The target is an ABM domain-containing protein from Didymodactylos carnosus, possibly a single domain of it. Its site combines a helical surface with neighbouring strands and a loop, where hydrophobic side chains lie among charged ones.

Target sequence: MNSVVLPLVVDVYAKPDKIEHVKQVLFDLIEPARKSEGCMKYRLYENVVDAAHFTIVTQWASEDAYEDHLQSDCVKKATELLKDDFSKPADVKKYKHVHLDRGSNKKTKNSSTFCIIL

Starting minibinder, 65 residues: NKEKIKKALLETAKEENDGIVMFYFTLYPSGNFEEAIKSGVFSKKSQKKAKKIAKKALKKLKKLQ

The predicted pose of the binder on its target:
Amino acid sequence: MNSVVLPLVVDVYAKPDKIEHVKQVLFDLIEPARKSEGCMKYRLYENVVDAAHFTIVTQWASEDAYEDHLQSDCVKKATELLKDDFSKPADVKKYKHVHLDRGSNKKTKNSSTFCIIL
Amino acid sequence: NKEKIKKALLETAKEENDGIVMFYFTLYPSGNFEEAIKSGVFSKKSQKKAKKIAKKALKKLKKLQ
């Protein structure tokens, strides 16, 4: 199985009269998302300048884990609840970790360290 | 026109029970399926399913005209 960690950021923009509704729906997704298989990070932020602008910073164990989350009932329900509530297109960006080679000192940690992290 | 396309895409995605397509077509309120695909947000496997759903939706829309 090929598994590449997927950092992913979502930006959404609520209509002015829908800010509290969008906030509540996004907030209610936090716990189910964090419990989903392969979710490593899931954080909801509201922009300090534009209260209608929400950012969800996520990290998934794989792209399959992310897409399985999108297929969940909680995301499908949230999608229906929000379908007419955005003032402009959302933005979804996929990332990869930046790694720089630092010489020969790379082999000190292996699978045992991975078993300790939850 | 764009609203009719968006509605057809979302209805077809719901009929197929495809949450990935439902999610992304909600995020692109213009209903432009091809912009969603070009953005790279779909995995290779989900992109194939999304294209099939879009074709199905457009066929339904043409039958209504």

All structures and outcomes here are computed, with binding assessed by scoring predicted complexes rather than by experiment.

Initially, the binder's second helix lies against target Tyr66, Leu70, Thr79 and Phe86, while flanking polar residues reach target Glu67, Lys76 and Glu80. Mutations always refer to the binder, and each variant is built from and compared with the incumbent, the best design so far.

What does D18V + K45G do?

Result: A large predicted loss. Binder Asp18, in a loop, only grazes target Gln71, while Lys45 in the fourth helix forms a salt bridge with target Asp64. Glycine removes that charge and may loosen the helix, but the variant has no reliable pose to inspect.

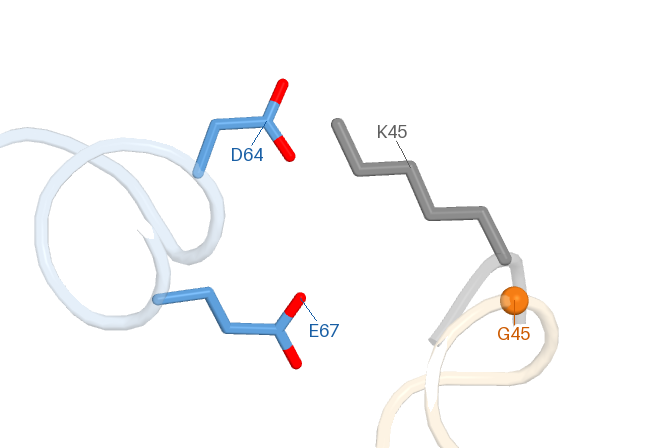
K45G near target Asp64 and Glu67, with the old side chain gray, the new orange and target residues blue. Each close-up shows one of several predicted models, with close polar atoms joined by dashes; the text follows the consensus of the predictions, so the two can differ.

How does P29R + F42Q + K45M fare?

Result: It is far inferior by the score, and cannot be placed confidently. Binder loop residue Pro29 normally rests on target Pro89, whereas Phe42 makes little contact. Lost loop rigidity or the missing charge at position 45 could contribute.

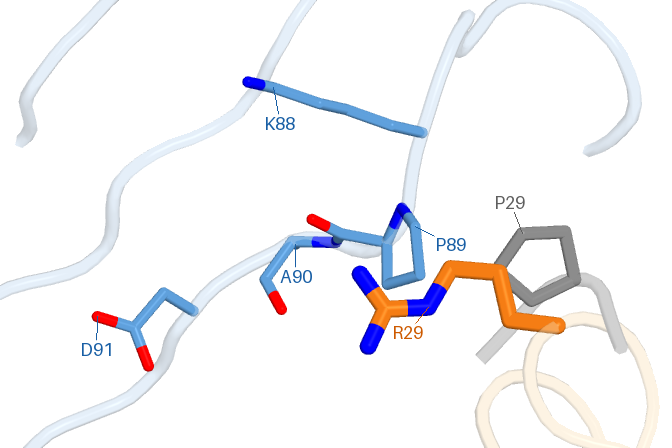
P29R, overlaid on the earlier design's pose, near target Lys88, Pro89 and Asp91.

What about D18N + L27E?

Result: The predicted effect is strongly negative. Binder Leu27 ordinarily sits against target Phe86 and Ala90, with a backbone hydrogen bond to the latter. A carboxylate probably suits this nonpolar patch poorly, although no dependable structure shows it.

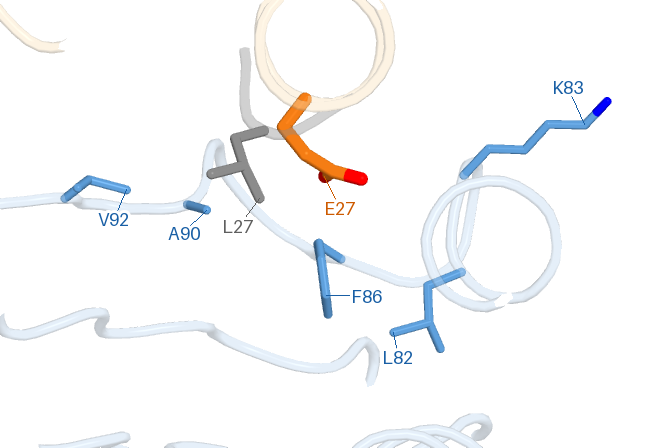
L27E beside target Phe86, Ala90 and Val92.

What follows from G19P + Y24H?

Result: The modelled interaction gets much weaker, leaving the pose uncertain. In the incumbent's second helix, the Gly19 backbone bonds to target Gln71, and Tyr24 hydrogen-bonds to target Tyr66 while contacting Leu70 and Val92. Proline constrains the backbone and histidine offers less hydrophobic surface; this variant cannot separate their effects.

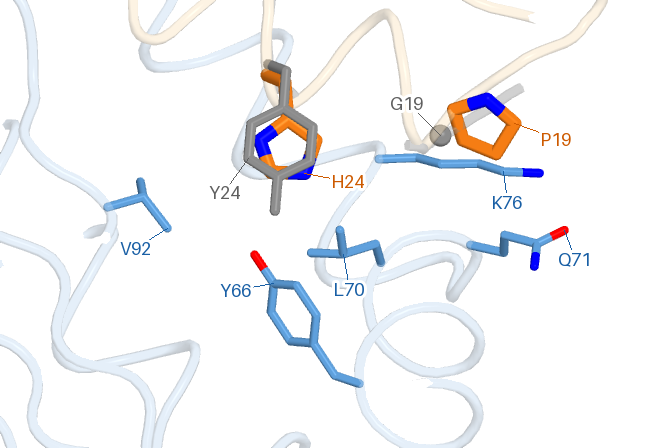
G19P and Y24H with target Tyr66, Leu70 and Gln71.

Where does N17F + F23L + Y24F lead?

Result: To a large predicted loss, without a convincing pose. Binder loop residue Asn17 gives up the amide that bonds to target Lys76, Phe23 its ring against target Leu70, and Tyr24 its hydroxyl. Any of these might matter.

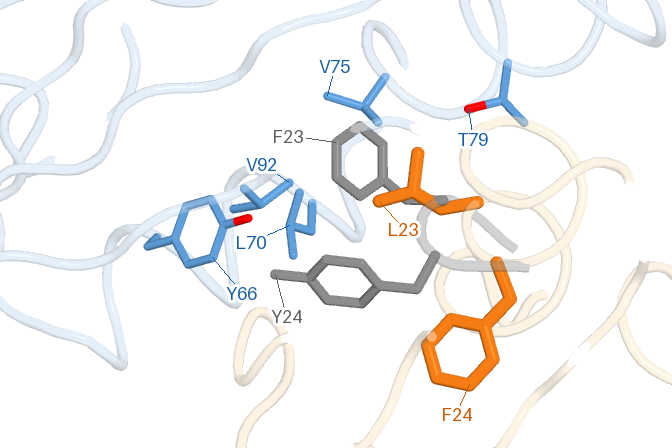
F23L and Y24F near target Tyr66, Leu70 and Val75.

And M22Q + T26L + S43N?

Result: It is predicted to destabilize the complex. Binder Leu26 adds target Leu82 and Phe86 to threonine's contacts, but Gln22 largely loses methionine's packing against target Lys76. Binder Asn43 hydrogen-bonds to target Glu63 and Glu67, both already engaged by serine, and the Lys45 salt bridge disappears. Broader packing at one position does not ensure an overall gain.

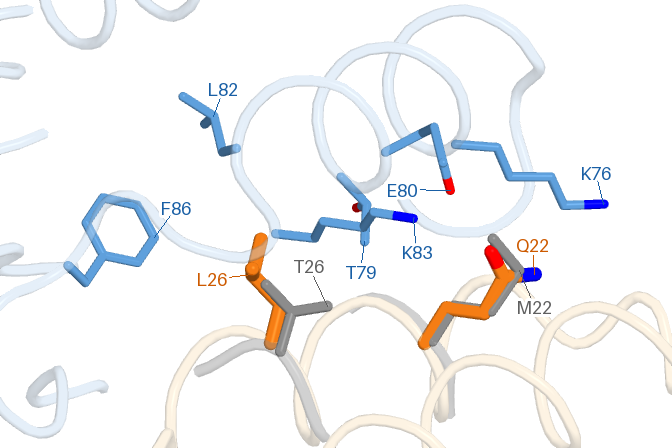
T26L and M22Q among target Lys76, Leu82, Lys83 and Phe86.

What happens with G19S + L27M + F42W?

Result: The variant is far inferior by the score. No trustworthy pose emerges, so crowding near target Gln71, altered packing against target Phe86 and extra bulk in the binder's loop all remain possible causes.

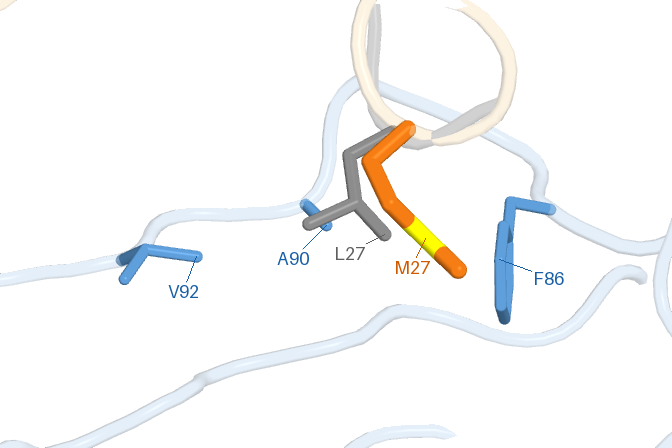
L27M beside target Phe86, Ala90 and Val92.

How does A8K + I20V + K38N compare?

Result: A predicted gain, making this the incumbent. Binder Val20 touches target Glu67, Leu70 and Gln71 just as isoleucine does, and positions 8 and 38, in the first and third helices, make no lasting contact. Binder Asp18 gains a hydrogen bond to target Gln71, while the Lys45 salt bridge goes and so appears dispensable. These contacts do not clearly explain the gain.

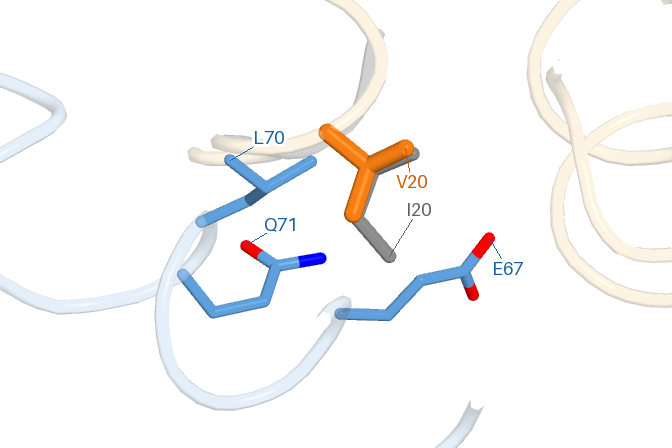
I20V against target Glu67, Leu70 and Gln71.

What does L10I + G19P + T26V bring?

Result: A strongly negative predicted effect, with no reliable placement. In the incumbent, Leu10 brushes target Lys83 and Thr26 packs against it. Those substitutions are fairly conservative, so suspicion falls on the recurring proline at binder position 19.

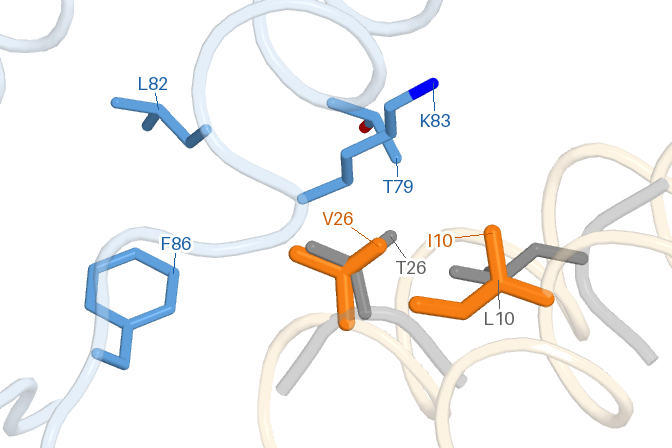
T26V and L10I near target Thr79, Lys83 and Phe86.

What comes of F23Y + L27S + S46A?

Result: The modelled interaction becomes far weaker, and the pose is unresolved. The mutations put hydroxyls where the binder packs against target Leu70 and Ala90, and remove one that bonds to target Glu67. Each plausibly mismatches its surroundings.

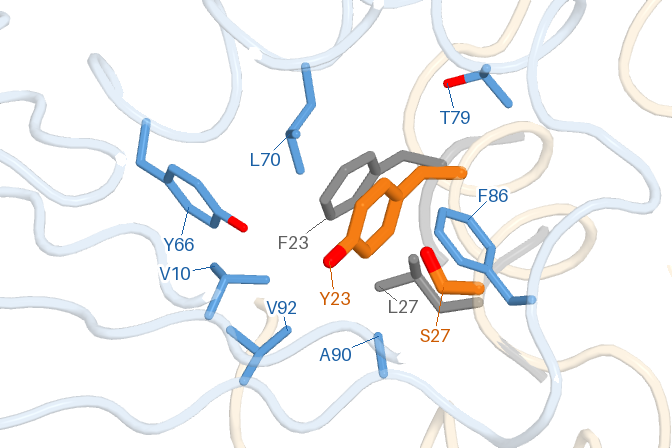
F23Y and L27S with target Leu70, Phe86 and Ala90.

How about Y24I + T26V + F42I?

Result: The score is essentially unchanged, and the incumbent stays. Binder Ile24 loses tyrosine's contacts, while Val26 reaches target Thr79 and Phe86 as well as Lys83. Binder Ile42 remains peripheral, and Gly40 gains a backbone hydrogen bond to target Lys94. Gains and losses may cancel.

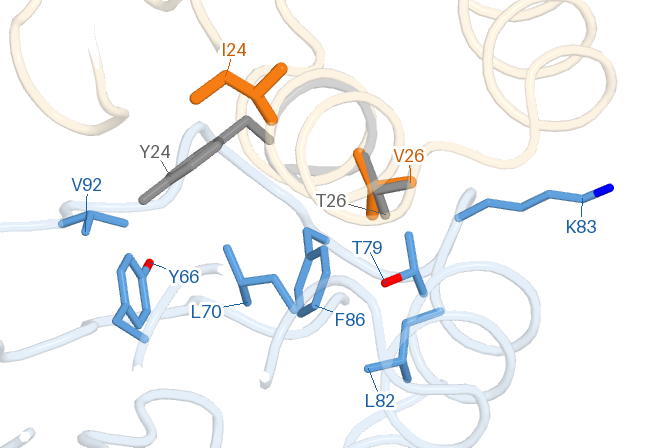
T26V and Y24I near target Tyr66, Thr79 and Phe86.

What does G19P + Y24H do to this incumbent?

Result: Again a large predicted loss, with no credible pose. The mutations carried forward evidently do not compensate for changing the residues that face target Gln71 and Tyr66 in this way.

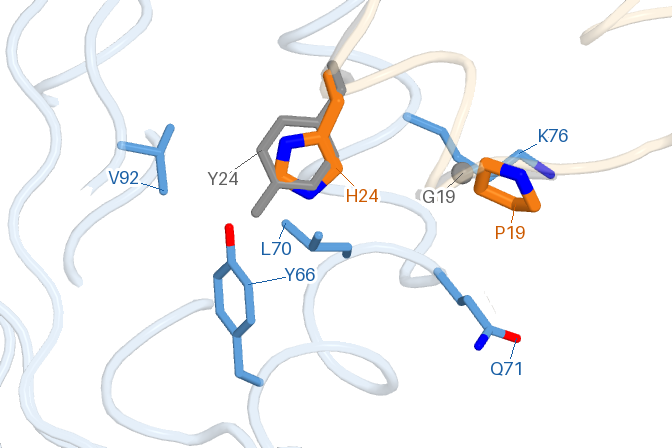
Y24H and G19P beside target Tyr66, Leu70 and Gln71.

And Y24H + T26V?

Result: It is superior by the score and becomes the incumbent. Binder His24 keeps the hydrogen bond and packing with target Tyr66, though it leaves Leu70 and Val92. Binder Val26 replaces a hydroxyl with a methyl and adds target Thr79 and Phe86, a plausible source of the gain. Since histidine is tolerated here, proline looks the likelier problem in G19P + Y24H.

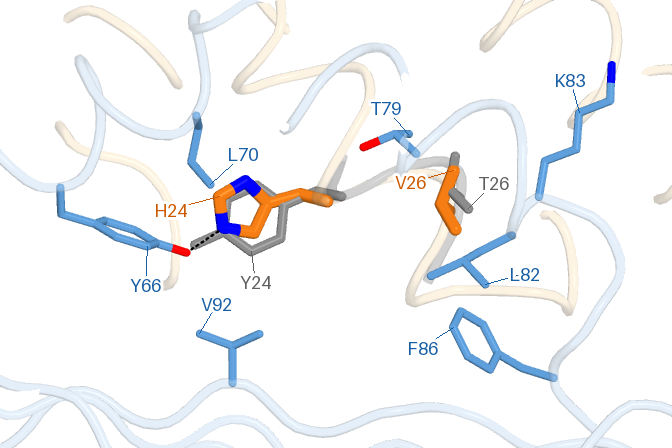
T26V and Y24H with target Tyr66, Thr79, Lys83 and Phe86.

What is the effect of L10I + A36L + K60I?

Result: The predicted effect is neutral, so none is kept. Binder Ile10 loses a marginal contact with target Lys83, and helical positions 36 and 60 have no steady target partner. Binder Lys14 gains a salt bridge to target Glu80 and Met22 shifts from target Lys76 to Thr79, without net benefit.

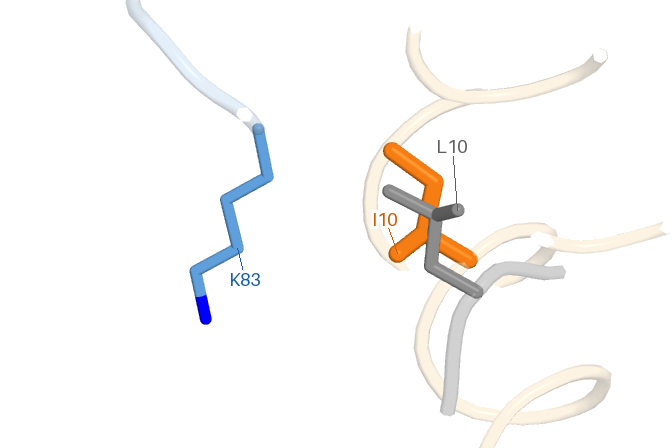
L10I near target Lys83.

How does N17G + G19P turn out?

Result: It is predicted to destabilize the complex severely, and no pose is dependable. Glycine removes the binder side chain that bonds to target Lys76, while proline may again disturb the backbone's approach to target Gln71.

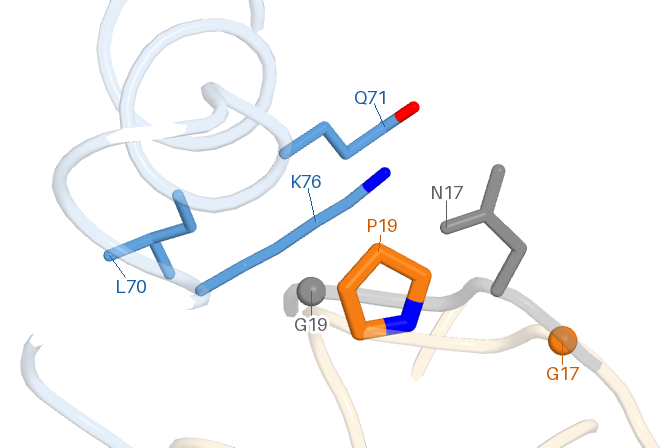
G19P and N17G near target Leu70, Gln71 and Lys76.

What happens with V20I + M22F + P29N?

Result: The modelled interaction gets stronger, and all three are kept. Restored binder Ile20 has the same partners as valine. Binder Phe22 lies against target Thr79 and Glu80, where methionine touches Lys76 instead, and Asn29 trades packing on target Pro89 for a hydrogen bond to the backbone of target Phe86. Binder Lys14 regains its salt bridge to target Glu80, while His24 reaches target Leu70 but loses its hydrogen bond to Tyr66. The ring and the amide may both help, but neither is tested alone.

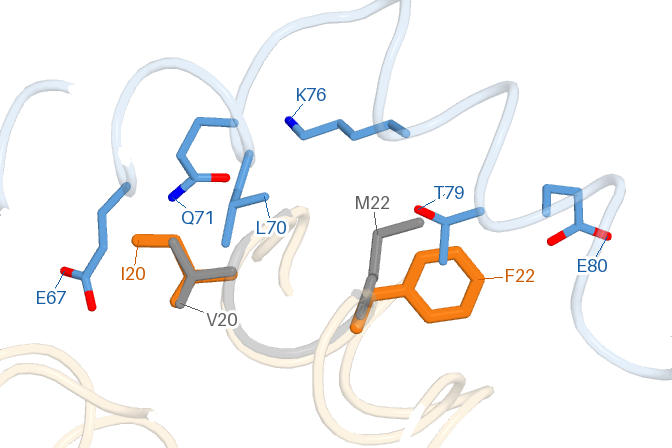
V20I and M22F among target Leu70, Gln71, Thr79 and Glu80.

This variant is the best overall, far superior to the start by the score and with a confidently predicted interface. It carries A8K + M22F + Y24H + T26V + P29N + K38N.

Final sequence: NKEKIKKKLLETAKEENDGIVFFHFVLYNSGNFEEAINSGVFSKKSQKKAKKIAKKALKKLKKLQ

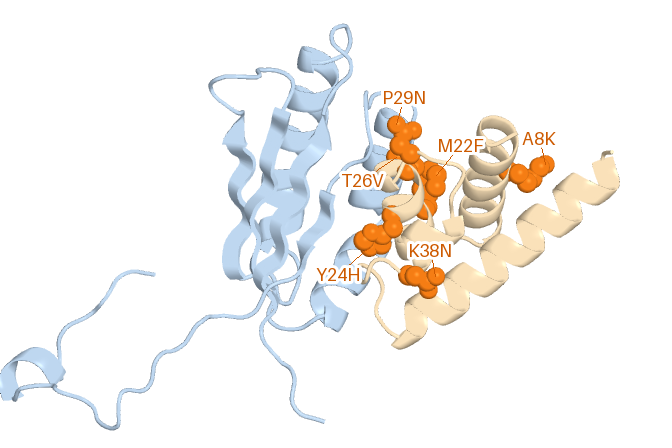
The final complex, with the target pale blue, the binder pale orange and side chains that differ from the start as orange spheres.

What, then, does this target want? The predictions favor a largely hydrophobic second helix on the binder: Ile or Val at 20 and Phe23 against target Leu70, Phe22 and Val26 around target Thr79, Leu27 against target Ala90, and His or Tyr at 24 beside target Tyr66. Around it they favor polar partners, pairing binder Lys14 with target Glu80, Asn17 with Lys76, Asn29 with the Phe86 backbone, and Ser43 and Ser46 with Glu67. Binder Val41 adds contact with target strand residues Val92 and Lys94.

The predictions disfavor proline at binder position 19 most consistently. Every variant replacing binder Asn17, Gly19, Phe23 or Leu27 shows a large predicted loss, though always alongside other mutations, so keeping them is prudent even if their individual roles remain inferred.